A tyrosine lies amid a patch of valines, isoleucines and leucine on the β-strands of the target, a YjbQ family protein. The starting design, a 74-residue minibinder, covered this patch with its first two helices and paired a short strand with the target's N-terminal strand. Every structure and outcome described here was computed, and none was measured.

Target sequence: MRVYVEEFQVATRQREEIVVISDRVEEAVRKSGVKNGIALIYVPHATAIVTANENEPRLREDILNKLRALFPRGAGYRHDEIDNNANAHLANIFLGFHLTMPVVEGELRRGTWQEVMLIEMDGPRRRNVVVVVIGE

Starting binder sequence: GRTYELDERQERILMDALASMARSGDPRVAYYLAMGLLKGTDYDAFEAQVEENLSPEDAKILKELFEVARELNQ

Backbone model:
């Protein structure tokens, strides 16, 4: 069994932003030499999300608008007594900060329209992404 | 990136850690699994943190993973 570990950075430029990272994850899978296994995609931050969905501009707007509605800034959160980002922490908890995807025949197995996305909720920031590729 | 070739014991420990991540209700298990495999991780600090903050079952599995990670980075 092989384990390949890579970390890379993503610079976000807005408070809330979607960054597609599929190419970087696929590059890590290719570098790993793993043919069949899994890729764990992990964001080591409490205020950003990783997920996979369609990269369509109107849908990206809908996603960010829904997240703002579900996790509005300054809505009387107790955490905002010490930091002004409780909404981002809640979004992280409810939507998740790690993602596992299959590796099949040396490639990240994903739907035709499925893209790996980092969702910034407390930017601008430099965000780390860890890719762990495990298999044979 | 870094590549590791695991022996049978190390593989079993990694598979146990992945199973812990899959069944755990504590999202920090995924954090310690992923970050524990990075070069330069402060394993003494991680061991203290998992003992303090996670269930005894998850902490035990992750501490075994950290020992594997130490072996791989030697």
């Amino acid at each position: 069994m092989r384990v390949y570990v890579e970390e890379f950075q993503v610079a976000t430029r807005q408070r809330e932003e979607i960054v597609v990272i599929s190419d970087r994850v696929e590059e890590a899978v290719r570098k790993s030499g793993v043919k069949n296994g899994i890729a764990l995609i992990y964001v080591p931050h409490a205020t950003a999300i990783v997920t996979a969905n369609e990269n369509e501009p109107r849908l990206r707007e809908d996603i960010l608008n829904k997240l703002r509605a579900l996790f509005p800034r300054g809505a009387g959160y107790r955490h905002d007594e010490i930091d002004n980002n409780a909404n981002a922490h809640l979004a992280n908890i409810f939507l998740g900060f790690h993602l596992t995807m299959p590796v099949v025949e040396g490639e990240l197995r994903r739907g035709t329209w499925q893209e790996v996305m980092l969702i910034e909720m407390d930017g601008p920031r430099r965000r780390n992404v860890v890719v762990v590729v495990i298999g044979e | 990136g870094r590549t590791y070739e695991l022996d049978e014991r190390q593989e079993r420990i990694l598979m146990d850690a992945l199973a812990s991540m899959a069944r755990s209700g504590d999202p920090r298990v995924a954090y310690y699994l992923a970050m524990g495999l990075l070069k330069g991780t402060d394993y003494d600090a991680f061991e203290a943190q998992v003992e303090e903050n996670l269930s005894p079952e998850d902490a035990k599995i992750l501490k075994e993973l950290f020992e594997v990670a130490r072996e791989l980075n030697q």

The tyrosine, target Y42, lay under Y31, A34 and M35 of the binder's second helix. Binder R2, F4's predecessor in sequence T3, and their neighbours formed the paired segment, with backbone hydrogen bonds running from binder R2, Y4 and L6 to target V5, V3 and M1.

In trial 1, L6->V + M21->D + A34->M + M35->W ranked lower than the start. Binder L6, just past the strand, had rested on target V3, and M21 in the first helix on target L40 and H98. The variant could not be placed confidently. Crowding over target Y42 or an acid beside target L40 might explain this, but no mutation was tested alone.

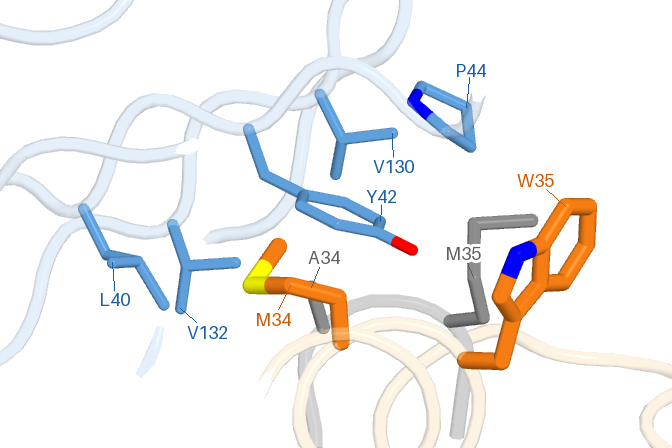
A34->M + M35->W near target L40, Y42 and P44, with old side chains gray, new ones orange and target residues blue. Each close-up shows one of several predicted models, with close polar atoms joined by dashes; a bond that most other predictions lack is treated as absent in the text.

Trial 2, R2->K + M21->F + A45->G + E64->A, left predicted affinity about the same. Binder K2 kept the hydrogen bond to target V5, as expected for a bond between backbones. F21 touched target H98 but not L40, and some neighbouring packing was lost while binder L37 gained target V5. Positions 45 and 64, in the third and fourth helices, lay off the interface. The start remained the working design.

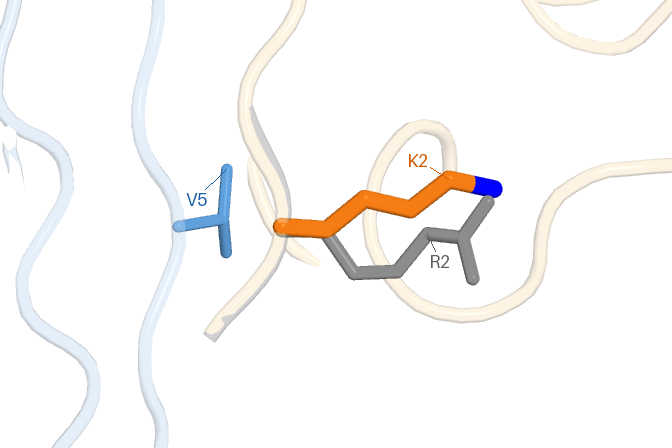
R2->K beside target V5.

Trial 3 tried T3->D + Y31->W + L37->I, which was predicted to bind more weakly. Binder T3 had lain against target R2, Y31 against target Y42, and L37, at the end of the second helix, against target V132. No reliable pose emerged. Aspartate suits strands poorly and tryptophan needs more room than tyrosine, though either explanation is a guess.

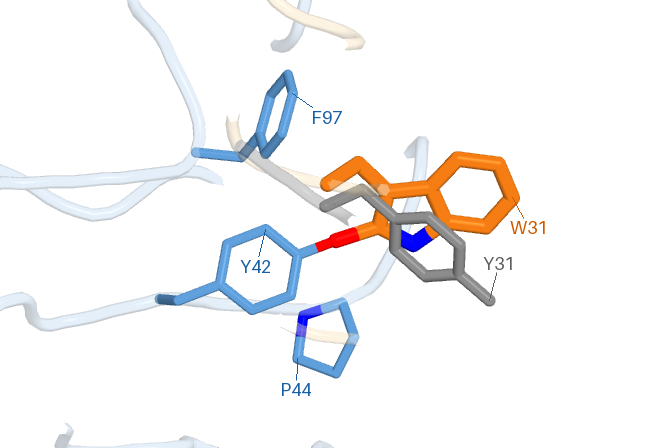
Y31->W with target Y42, P44 and F97.

In trial 4, G1->Y + Y31->T + L37->W ranked level with the working design and was not kept. Binder Y1 packed against target Y4 and E6, which glycine had only grazed. W37 spread across target V3, V5 and V132, and T31 still met target Y42. The added aromatic contact brought no net gain, although opposing effects may have cancelled.

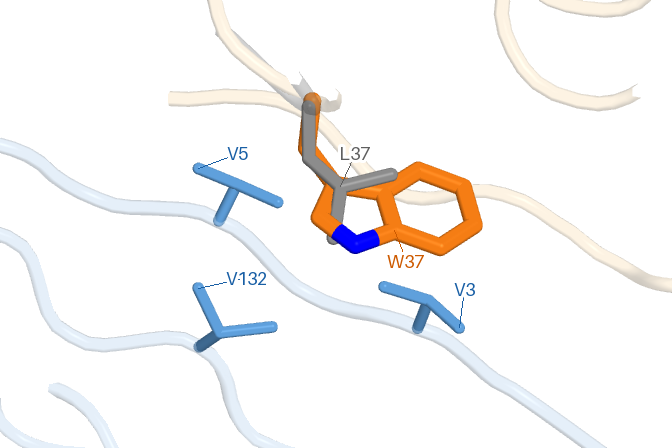
L37->W with target V3, V5 and V132.

Trial 5, Y4->F + V29->I + Q49->E, ranked higher and became the working design. Binder F4 kept the tyrosine's backbone bond and packing with target V3, and binder L37 picked up target V5. I29 and E49, in the second and third helices, made no lasting contact. Dropping a hydroxyl may suit these nonpolar surroundings, but the contacts did not show which mutation mattered.

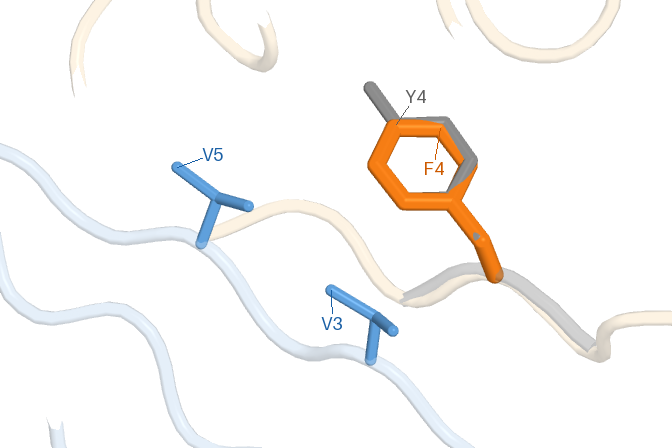
Y4->F beside target V3 and V5.

With G1->I alone, in trial 6, predicted affinity was far lower. The binder's terminal glycine had only brushed target Y4, V5 and E6, yet the variant had no dependable pose. Tyrosine had been tolerated here alongside other mutations, so size alone seems an unlikely cause. Branching close to the backbone might matter, but the contacts left this unexplained.

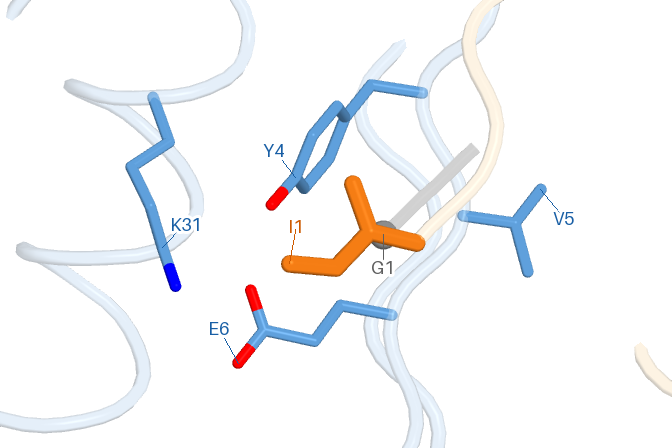
G1->I near target Y4, V5 and E6.

Trial 7 made the single mutation Y31->K, which was predicted to bind far more tightly and was carried forward. The lysine lay against target Y42, as the tyrosine had, and binder L38 gained a contact with target V5. Lysine can rest its methylene chain on an aromatic ring while its charged tip stays in water. That plausibly fitted this spot better than a second rigid ring, though the contacts changed little for so large an effect.

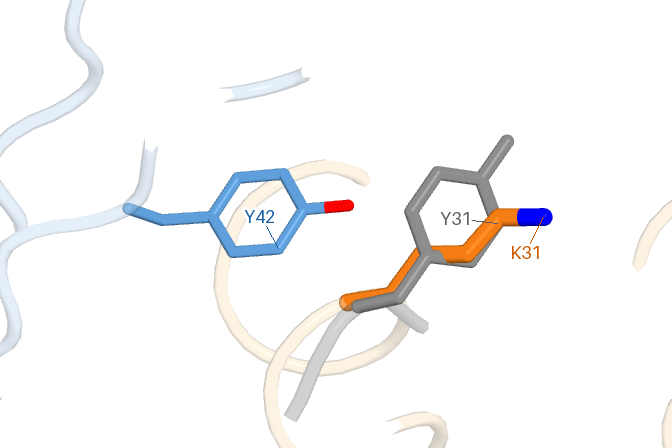
Y31->K beside target Y42.

In trial 8, P27->A was predicted to be harmless but offered no gain, so the proline stayed. Either residue, early in the binder's second helix, touched F97 in a target loop, although binder L37 lost target V132 in the variant. The proline ring itself was apparently dispensable.

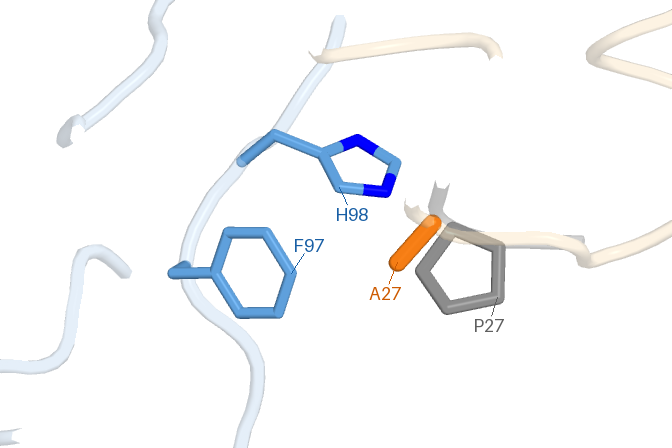
P27->A near target F97 and H98.

Trial 9, M35->E, outperformed the working design in silico and replaced it. The methionine had lain across target Y42 and P44. Glutamate gave up P44 but stayed against Y42 and formed a hydrogen bond to it. A carboxylate is a good acceptor for a tyrosine hydroxyl, so this bond is the likely source of the gain. Binder L38 meanwhile lost target V5, suggesting that this contact was not essential.

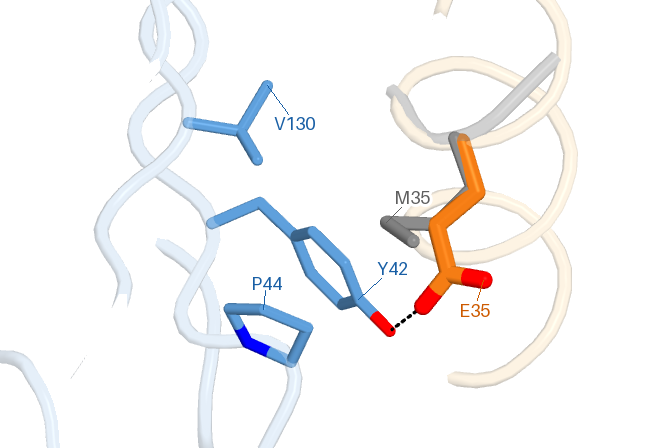
M35->E with target Y42, P44 and V130.

Trial 10 combined P27->M + R28->F + K31->I + A34->W and ranked far lower. In the binder's second helix, P27 had rested on target F97 and R28 had skimmed it, while K31 and A34 had covered target Y42. The variant found no convincing placement. Losing the lysine and forcing tryptophan into an alanine's space are both reasonable suspects.

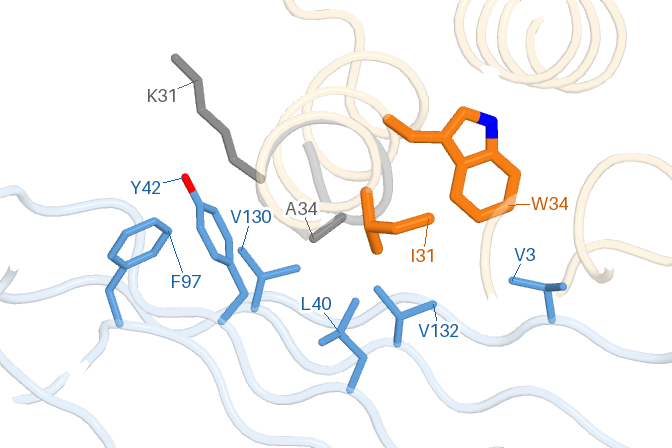
A34->W + K31->I, laid onto the earlier design's pose, near target L40, Y42 and F97.

In trial 11, G1->R + F4->Y + K31->F + E35->D was predicted to be very harmful. Binder R1 hardly engaged the target, and binder Y4 kept its backbone bond to target V3 but lost the packing. F31 reached target F97 and H98 as well as Y42, whereas D35 lost steady contact altogether. Aspartate is one methylene shorter than glutamate and probably could not reach the hydroxyl. The broader contact at position 31 did not rescue the combination.

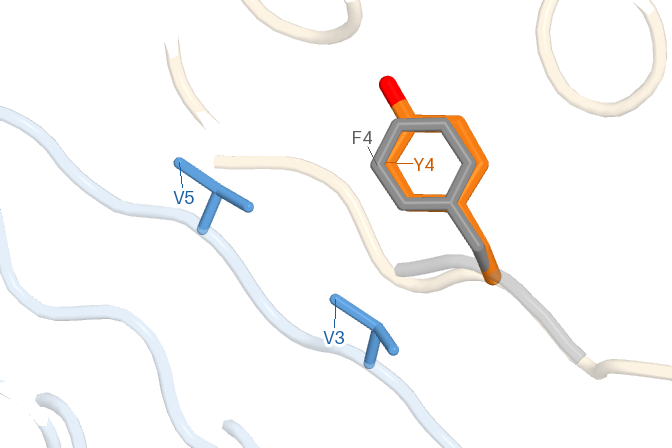
F4->Y beside target V3 and V5.

Trial 12, R2->F + E5->K + L18->A + E35->I, underperformed badly in silico and gave no trustworthy pose. Binder E5 had formed a salt bridge with target R2, so lysine would bring like charges together. Alanine would withdraw most of the first helix's L18 from target I38 and I134, and an isoleucine side chain cannot hydrogen-bond to target Y42. Binder F2 could in principle have kept its backbone bond to target V5, but the effects could not be separated.

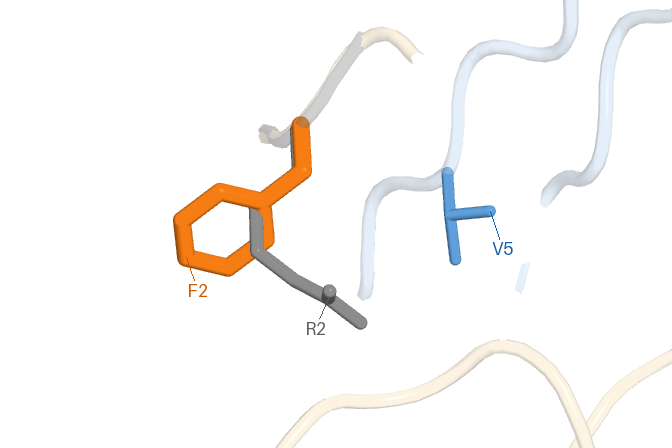
R2->F beside target V5.

For trial 13, L6->H + L18->I + E35->P + L37->K, predicted affinity was much lower, and the binder's position was uncertain. The leucines had all rested on nonpolar target residues: L6 on V3, L18 on I38 and I134, and L37 on V5 and V132. Lysine would put a charge against those last valines, while proline would remove the bond to target Y42 and might distort the second helix.

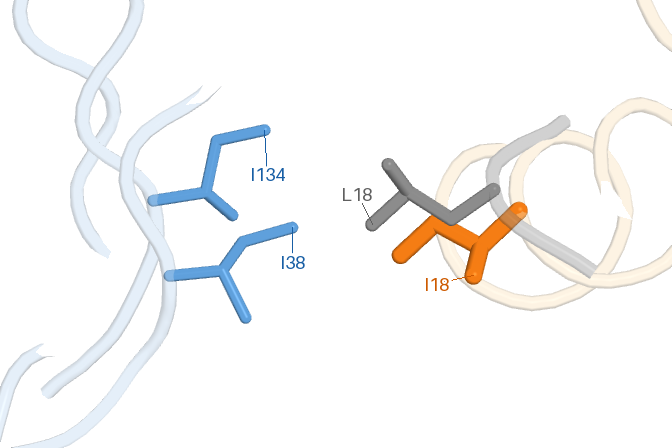
L18->I, laid onto the earlier design's pose, with target I38 and I134.

Trial 14, R2->K + K31->Y + E35->D, was predicted to bind far more weakly. Binder K2 again preserved the backbone bond to target V5. Y31 touched target Y42 and F97, D35 again made no stable contact, and binder L37 lost target V132. Since R2->K had been tolerated in trial 2, the loss probably came from positions 31 and 35, where single mutations had already shown an effect.

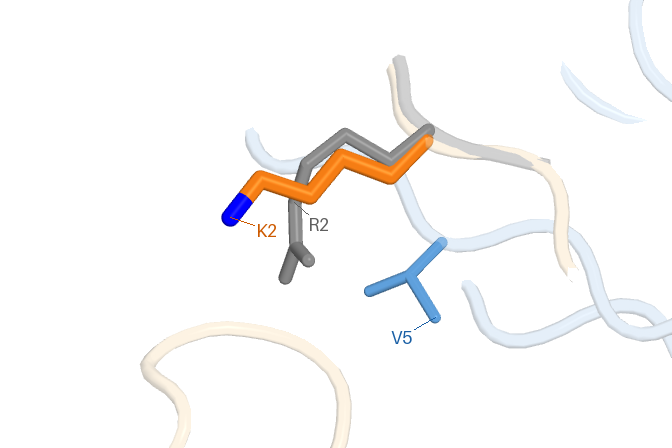
R2->K next to target V5.

In trial 15, M21->Q + K31->H + A34->I + L37->V ranked much lower. Binder position 21 was marginal before and after. I34 reached target L40 as well as Y42, but H31 only grazed that tyrosine and the unchanged E35 lost it entirely, perhaps displaced by the bulkier neighbour. The shorter V37 no longer held target V5 or V132. A new salt bridge from binder K39 to target E7 did not compensate.

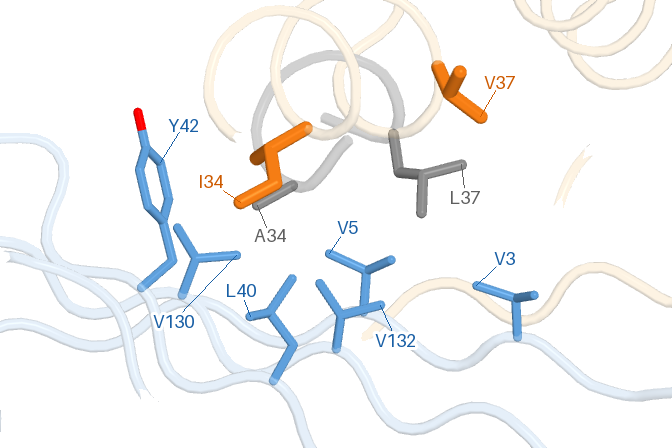
A34->I + L37->V near target V5, L40, Y42 and V132.

With L14->F + A17->V + L62->M + L65->Y, in trial 16, predicted affinity was higher, and all four mutations were kept. In the first helix, binder L14 had touched target I134, and the larger F14 spanned both I134 and V3. Binder R2, L6 and L33 also gained packing on target V5, M1 and L40, respectively. The ring may have filled the nonpolar surface more fully. However, V17 in the same helix and M62 and Y65 in the fourth, though without steady target contact, could have adjusted the binder's own packing.

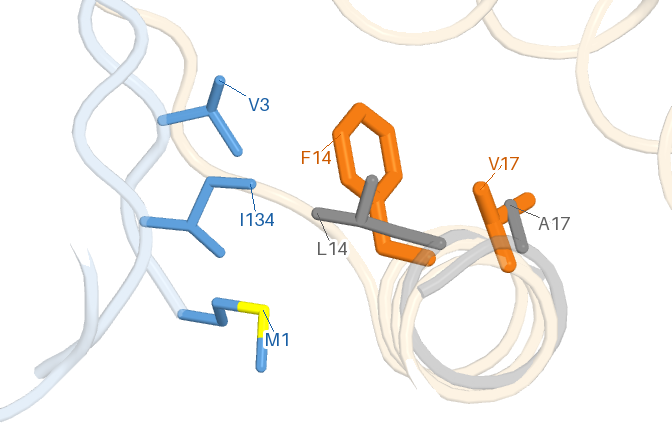
L14->F + A17->V near target M1, V3 and I134.

Trial 17, A19->E + K39->E + S55->D, made no appreciable difference to the ranking and was not adopted. These binder positions, one in the first helix and two in loops, had no sustained target contact before or after, so the acids probably faced solvent. Binder F14 lost target I134 without an evident cost.

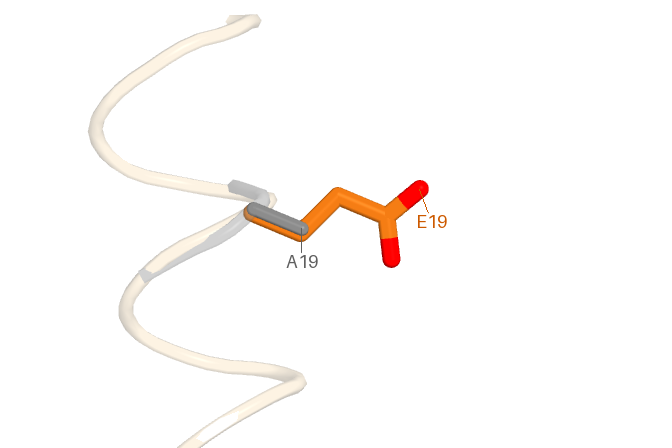
A19->E, with no target residue close enough to be drawn.

The best design was the one from trial 16, which ranked far higher than the start and had a confidently predicted interface. It carried Y4->F + L14->F + A17->V + V29->I + Y31->K + M35->E + Q49->E + L62->M + L65->Y.

Final binder sequence: GRTFELDERQERIFMDVLASMARSGDPRIAKYLAEGLLKGTDYDAFEAEVEENLSPEDAKIMKEYFEVARELNQ

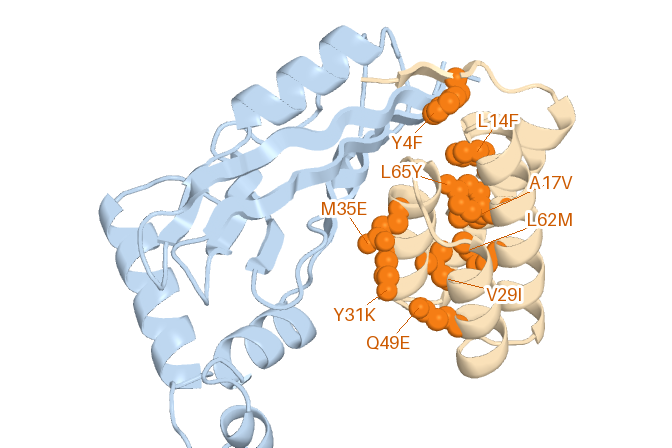
The final complex, with the target pale blue, the binder pale orange and side chains that differ from the start as orange spheres.

The predictions favored a binder that pairs its backbone at positions 2, 4 and 6 with target V5, V3 and M1, with an acid at position 5 facing target R2. Hydrophobic side chains covered the adjoining strands: binder F4 and F14 on target V3, F14 and L18 on target I134, L33 on target L40, and L37 on target V5 and V132. The clearest preferences, each isolated by a single mutation, surrounded target Y42: lysine at binder position 31 to lie along it and glutamate at 35 to hydrogen-bond to it. The predictions disfavored isoleucine at position 1. On the weaker evidence of combined mutations, they also argued against enlarging binder A34, shortening E35 to aspartate, restoring a ring at position 31, or placing a β-branched or charged residue at 37.